# Substitutions in a minibinder against a putative HugZ protein

The target was a putative HugZ protein from Puniceispirillum, or possibly one domain of it.

Target sequence: MDKNDSKDIDHVSIARDIDRLLACKSLIVTTALANEIPEIGTAPFINHDESLYIYSSHLSKHTRVLLETKKAHFMLCQDECDTQNIWARHRLKFTAGINEIARDDADFPLLCDKFESAFGPTMGLIRDFADFHMLRLKPVSGVLVLGFAKAFEVKGPDFEIVSHLRSA

Starting binder sequence: HLRDQVRSLLIAMGYQFDDEGVPFNQFDPDDPEDSEQLDEVAELVADALVEGKPPGEWTSQDVIDAFIPAAAEVRRRAAQ

Structure prediction before any mutation:
């Protein structure tokens, strides 16, 4: 039940839980200008070379704010249909640095190919749309939550488990 | 080919191209008649994109701008 002692951390099981969350198709992202209410959005993402990537239009306010702040939180969340007890819904909450991959960068067509393979023909059209931005989310640090009193400090970019978070 | 990509994009955008931001379900892709009309709209939008600009200069706004008159044209054809 309770994994409060770092010696008792089941790294294999927890790594499997993180991998399951990273297999989500989309993430929730939030970012804020100083002293403003955070912007929030969802985006399909791909995982590549220790980074997450989203492709989103300048028409969306959260995209414009991300381009300015160059930092964000993101969350990967267990689907409700896979959650037996809603109070223990699995989630990974993380901070990330943001940088844009320019259209003339050699990685841009590779990332577009990965998005198209993962998400289908809509990407095949919008990959050429001038209002879209390819954004790299470089994971820094965060928390994995598996239950009410079951949370772990995690660091990036490889999502290494650091410690079990205990109540004081 | 382009028509199919445009059709997929219109579905992804949610058919919400009302200037006032009012959502409406003009075309239900699961309804055979609406699905056929959506194919026609997608073709008109694709034609407008090709006629207006090179592909590298297209934007989401170009699709929005093309959708409204295309939807009106398809509805006019169906009313005949």
């Amino acid at each position: 039940m309770d994994k409060n002692d770092s010696k008792d951390i089941d790294h294999v099981s927890i790594a499997r839980d993180i991998d399951r969350l990273l297999a989500c198709k989309s993430l929730i992202v939030t970012t804020a200008l100083a002293n403003e209410i955070p912007e929030i959005g969802t985006a399909p993402f791909i995982n590549h070379d220790e980074s997450l990537y989203i492709y989103s239009s300048h028409l969306s306010k959260h995209t414009r704010v991300l381009l300015e702040t160059k930092k964000a939180h993101f969350m990967l969340c267990q689907d409700e249909c896979d959650t037996q007890n809603i109070w223990a819904r699995h989630r990974l909450k993380f901070t990330a640095g943001i940088n844009e991959i320019a259209r003339d960068d050699a990685d841009f067509p590779l990332l577009c190919d990965k998005f198209e393979s993962a998400f289908g023909p809509t990407m095949g059209l919008i990959r050429d749309f001038a209002d879209f931005h390819m954004l790299r989310l470089k994971p820094v640090s965060g928390v994995l939550v598996l239950g009410f009193a079951k949370a772990f400090e995690v660091k990036g970019p490889d999502f290494e488990i650091v410690s079990h978070l205990r109540s004081a | 080919h382009l028509r199919d990509q445009v059709r997929s994009l219109l579905i992804a955008m949610g058919y919400q191209f009302d200037d006032e931001g009012v959502p409406f379900n003009q075309f239900d892709p699961d309804d055979p008649e609406d699905s056929e009309q959506l194919d026609e709209v997608a073709e008109l939008v694709a034609d407008a994109l090709v006629e207006g600009k090179p592909p590298g200069e297209w934007t989401s706004q170009d699709v929005i701008d093309a959708f409204i008159p295309a939807a009106a044209e398809v509805r006019r054809r169906a009313a005949q």

All structures were computed, as was every verdict on whether a substitution helped, hurt or left binding alone; nothing was measured.

1. The first candidate carried W58->R in a binder loop, and predicted affinity rose. The tryptophan had rested against target L125 and F129 while its backbone hydrogen-bonded to that of target A130. Arginine gave up L125 but kept the other interactions. Its aliphatic stem can lie against an aromatic ring while its charged tip stays solvated, which may suit this spot, although the contacts alone did not explain the gain. This became the working design.

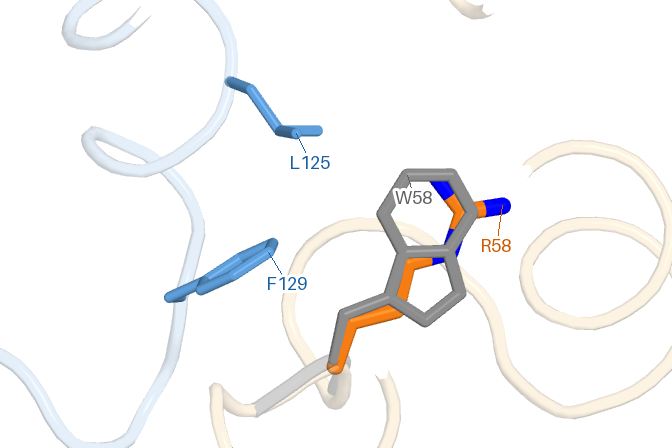
W58->R beside target L125 and F129, with the old side chain in gray, the new one in orange and target residues in blue. Only one of the repeated predictions is pictured each time, with dashes for its possible hydrogen bonds; the discussion ignores those that don't recur across predictions.

2. L9->I and A12->L in the binder's first helix, together with T59->Q in the loop, were strongly disfavored by the calculation. Binder L9 had nestled among target T122, L125, I126 and F129, T59 had leaned on target D131, and A12 had made no lasting contact. The candidate could not be placed reliably on the target, leaving no new contacts to interpret. A β-branched isoleucine might fit the hydrophobic patch poorly, but any of the substitutions could have been responsible.

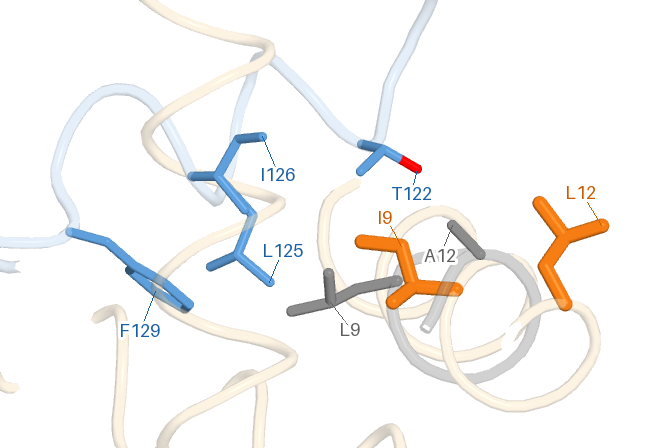
L9->I and A12->L, superimposed on the earlier design's pose, with target T122, L125, I126 and F129.

3. With A12->L, E57->F and T59->V, predicted affinity fell steeply, and again the binding mode was uncertain. Binder A12 had been clear of the target, and E57 had only grazed target A130. Valine preserves threonine's shape but lacks its hydroxyl, a plausible liability beside target D131. Because A12->L and a replacement of T59 both recurred from candidate 2, their effects could not be separated.

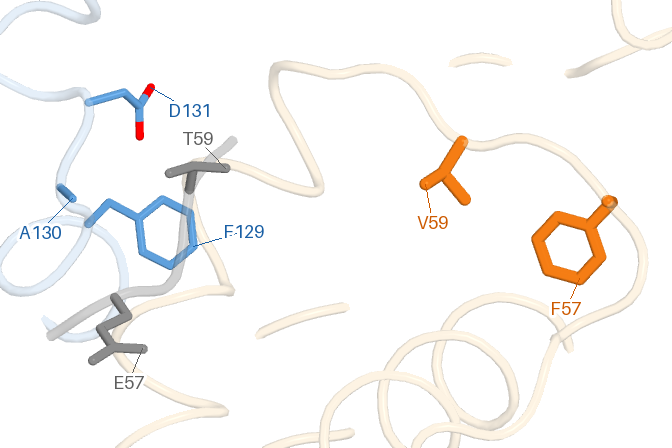
T59->V and E57->F, overlaid on the earlier design's pose, near target F129, A130 and D131.

4. F24->L, in a binder loop, left predicted binding about the same. Neither side chain engaged the target steadily, and the smaller hydrophobic residue appeared to be tolerated. The working design kept F24.

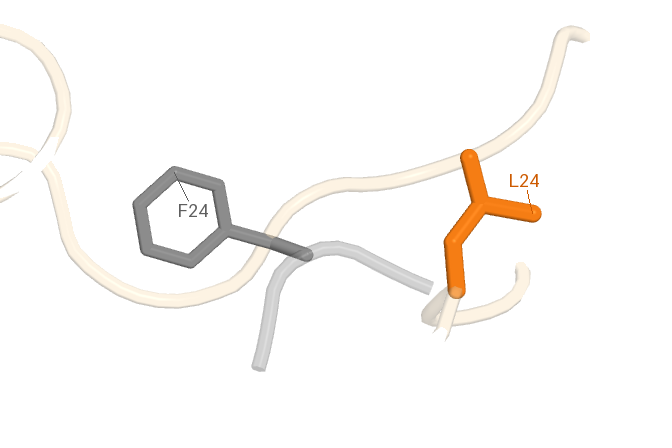
F24->L, with the old binder overlaid on the new pose and no target residue near enough to draw.

5. When S8->K, L9->F and A12->L were combined in the first helix, the modelled interface deteriorated. Binder K8 settled against target P121, where serine had only brushed P121 and T122. F9 reached the same target residues as leucine, and L12 just reached target T122. The contacts therefore offered no clear reason for the decline. One possibility was that the larger side chains crowded this face of the helix against the target.

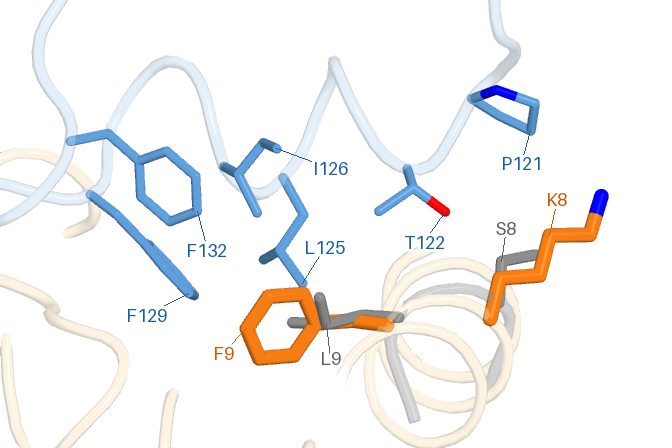
L9->F and S8->K facing target P121, T122, L125, I126, F129 and F132.

6. The combination of L9->M, G56->S and V63->I was computed to be unfavorable. Binder M9 held on to target T122, L125 and I126 but lost F129, while binder S8 gained a backbone hydrogen bond to T122. I63, in the third helix, met target F129 as valine had, and loop residue S56 remained at the fringe of target D128 and A130. Looser packing around F129 could have contributed, as could the loss of glycine's backbone freedom.

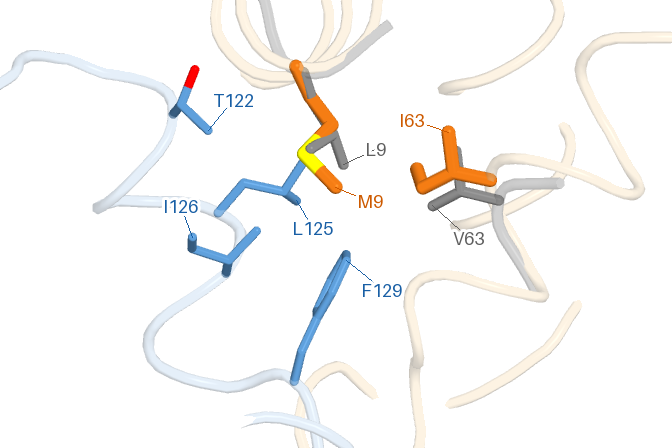
L9->M and V63->I with target T122, L125, I126 and F129.

7. V6->F in the first helix, with P55->V and T59->M in the loop, was predicted to diminish binding sharply. No dependable complex emerged. Binder V6 and P55 had made only glancing contact with target L125 and D128, respectively. Removing the proline could have loosened the loop, and T59, the neighbor of target D131, had once more been replaced, but neither explanation was tested separately.

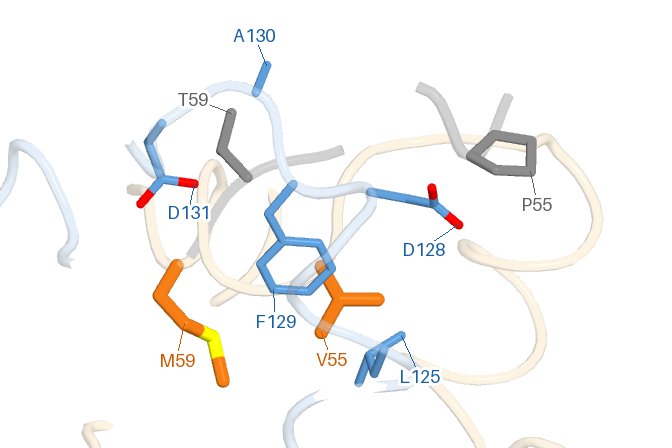
T59->M and P55->V, placed on the earlier design's pose, alongside target L125, D128, F129, A130 and D131.

8. Next came L9->M, G56->N and S60->Y, for which the modelled interface deteriorated badly. At the start of the binder's third helix, S60 had hydrogen-bonded to target D131 through both backbone and side chain. Tyrosine kept the backbone bond and the packing against target L59, but lost the side-chain bond, probably because its hydroxyl lies too far out. N56 stayed peripheral. This time M9 retained all of leucine's partners, and it and binder S8 made backbone hydrogen bonds to target T122. Binder Q5 and S8 also gained packing on target G124 and P121, respectively. The missing bond to D131 was thus a reasonable suspect, though an unproven one.

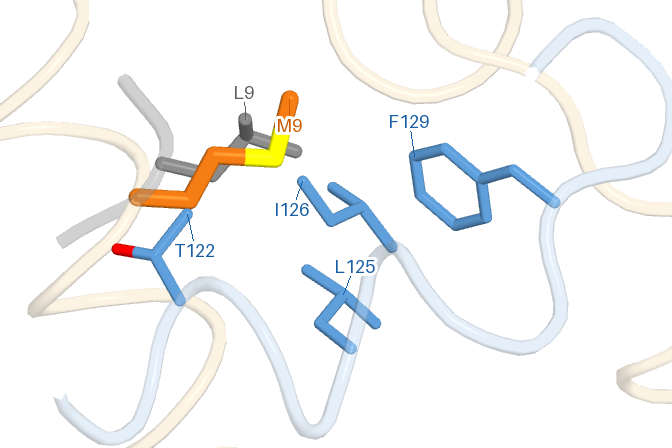
L9->M among target T122, L125, I126 and F129.

9. V6->F on its own made little difference to predicted affinity. The ring lay against target L125, which valine had scarcely reached. Elsewhere, binder F17 picked up target S57 and L59, and binder I64 picked up L59, while binder Q5 lost target P121 and binder L9 lost target I126. These gains and losses may have cancelled. The substitution was not retained at this point, but it was evidently insufficient by itself to explain candidate 7.

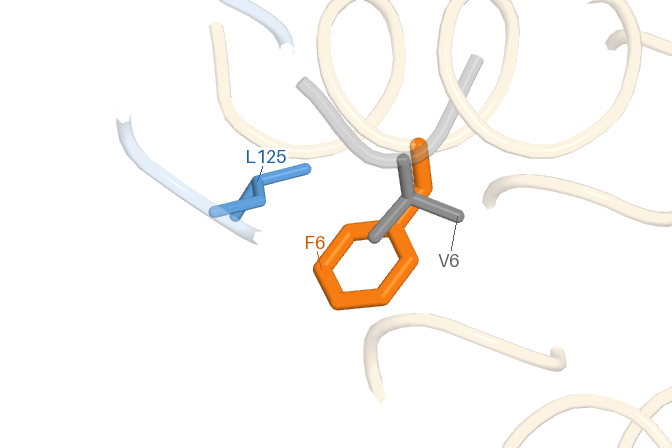
V6->F next to target L125.

10. V6->P, E57->Q and Q61->L together were disfavored by the calculation. Binder L61, in the third helix, made fuller contact with target L59 than glutamine had, and Q57 skimmed target D128 instead of A130. However, P6 no longer touched the target steadily, and binder L9 came away from target T122 and I126. Proline lacks the amide hydrogen that a helix needs, so distortion of the first helix was a plausible cause.

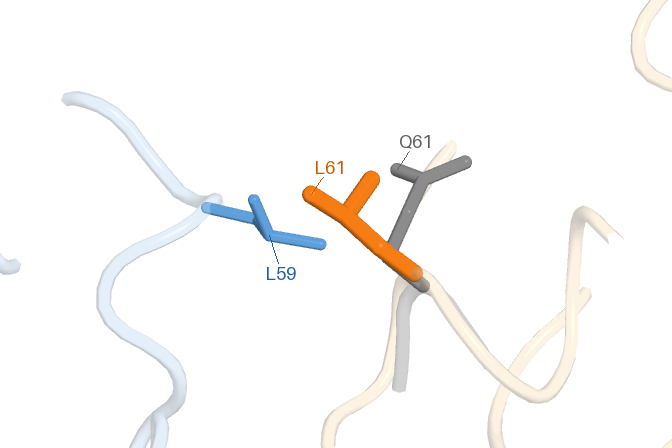
Q61->L beside target L59.

11. For Q5->V, G56->L and T59->Y, predicted affinity fell a long way, and the binder's position on the target was unresolved. Binder Q5 had lain across target P121 and L125 from the first helix, while G56 had skirted target D128 and A130. Valine is a poor helix former, and the other substitutions added considerable bulk to the loop. Every replacement of binder T59, whether polar, aliphatic or aromatic, had now coincided with an uncertain complex, though always in company with other changes.

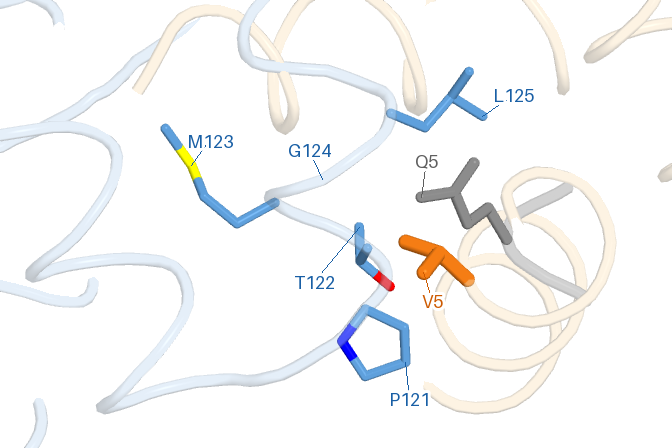
Q5->V, superimposed on the earlier design's pose, with target P121, T122, M123, G124 and L125.

12. Q5->L, V6->F and D18->A, all in the first helix, were predicted to boost binding. Binder L5 covered target P121 and L125 as glutamine had, but with a nonpolar side chain better matched to them, and F6 joined it on L125. Neither D18 nor A18 made a steady target contact. Binder F17 gained target S57 and L59, and binder E20 also reached L59, although binder L9 lost target I126. Since V6->F alone had been neutral, the gain presumably required Q5->L, D18->A or an interplay among the substitutions. All three were carried forward as the new working design.

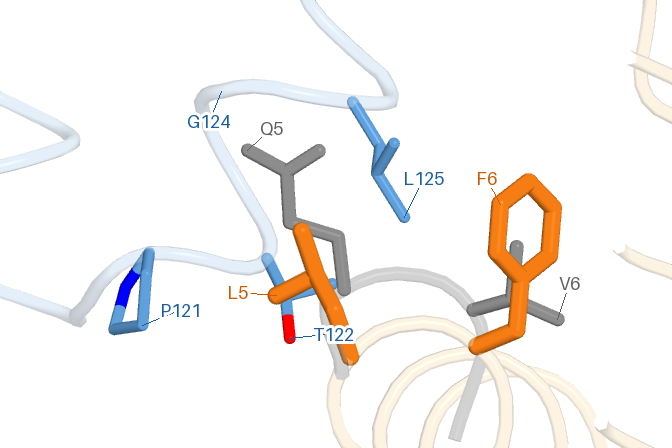
Q5->L and V6->F with target P121, T122, G124 and L125.

13. D34->E, in the binder's second helix, was computed to be roughly neutral. It kept the negative charge and added a methylene at a position that had no stable contact with the target in either form. It was not adopted.

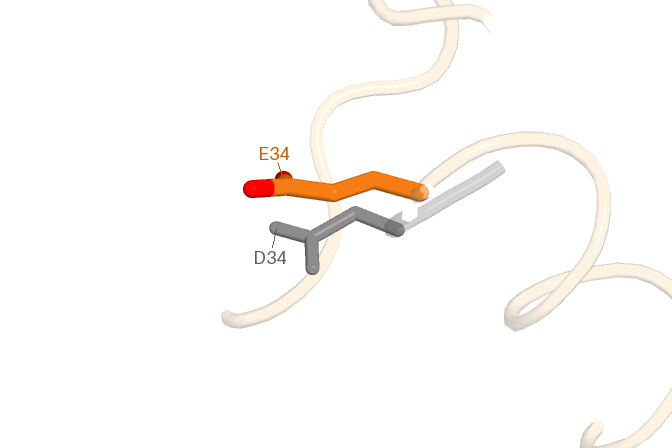
D34->E, with no target residue close enough to show.

14. N25->D in a binder loop, plus E40->A and E51->A in the second helix, left the modelled binding essentially unchanged. None of these positions engaged the target before or after, and although binder S60 lost its packing against target L59, there was no evident overall cost. The working design stayed as it was.

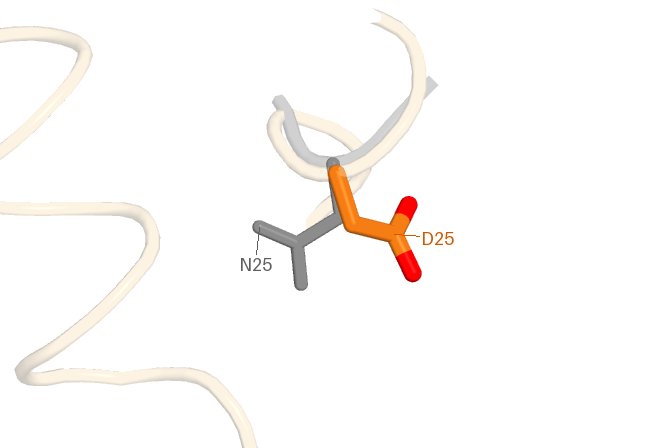
N25->D, with no target residue within drawing range.

15. The candidate with M13->V, G56->Y and S60->W was computed to be highly unfavorable. Binder W60 spread over target S57, L59, F129 and F132 and kept its backbone hydrogen bond to target D131, but serine's side-chain bond was gone. V13, in the first helix, newly brushed target I126 and F132, while Y56 only grazed target D128, against which binder P55 no longer packed. Binder F17 gained target S60, and binder Q61 added a backbone hydrogen bond to D131. As in candidate 8, broader contact did not rescue a design lacking both the serine and G56, so either loss could have mattered.

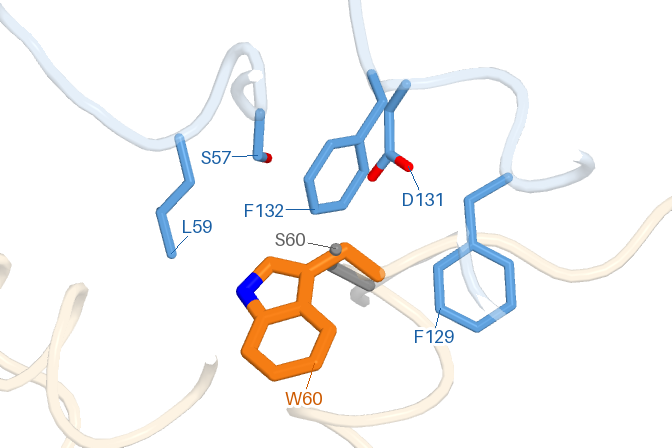
S60->W amid target S57, L59, F129, D131 and F132.

16. H1->S, at the binder's N-terminus, had no appreciable effect on predicted affinity. Neither histidine nor serine made a persistent contact with the target, and the working design retained H1.

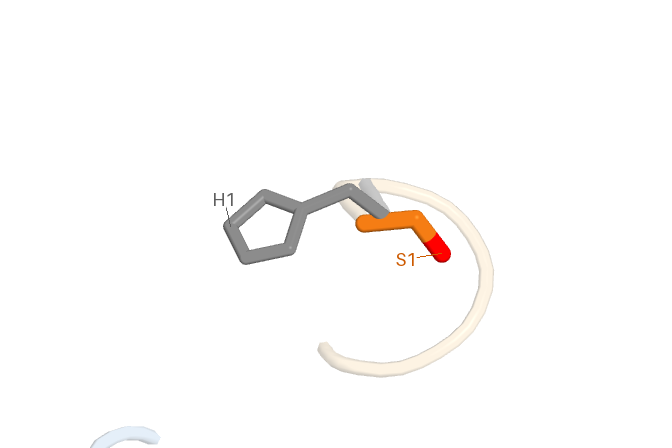
H1->S, with no target residue near enough to include.

The best design overall was candidate 12, carrying Q5->L, V6->F, D18->A and W58->R. Its interface was modelled with confidence, and its predicted binding was far better than that of the starting binder.

Final binder sequence: HLRDLFRSLLIAMGYQFADEGVPFNQFDPDDPEDSEQLDEVAELVADALVEGKPPGERTSQDVIDAFIPAAAEVRRRAAQ

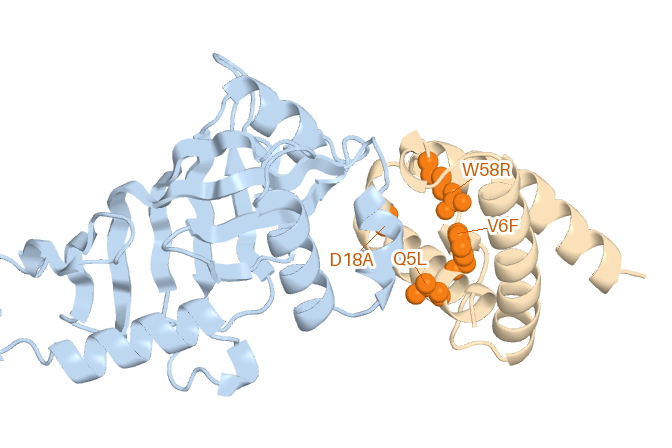
The whole final complex, with the target in pale blue, the binder in pale orange and side chains that differ from the start as orange spheres.

On this target, the predictions favored nonpolar coverage of P121, T122, L125 and F129, supplied by binder L5, F6, L9 and V63. Binder F17, E20, S60 and I64 gathered around target L59, with E20 also hydrogen-bonding to the backbone of target K61. The target loop from D128 to D131 was best met by binder P55, an arginine rather than tryptophan at 58 that preserved the backbone bond to A130, and small hydroxyl-bearing residues at 59 and 60. Serine at 60 offered target D131 hydrogen bonds from both its backbone and its side chain.

The calculations argued against replacing binder L9, G56 or T59, putting an aromatic residue at 60, placing leucine at 12, or introducing proline at 6, although each warning rested on combined substitutions. Changes at binder positions 1, 24, 25, 34, 40 and 51, outside the interface, brought no clear benefit. Extra contacts alone were a poor guide, and the favored designs kept the hydrophobic packing and the hydrogen bonds to target A130 and D131 together.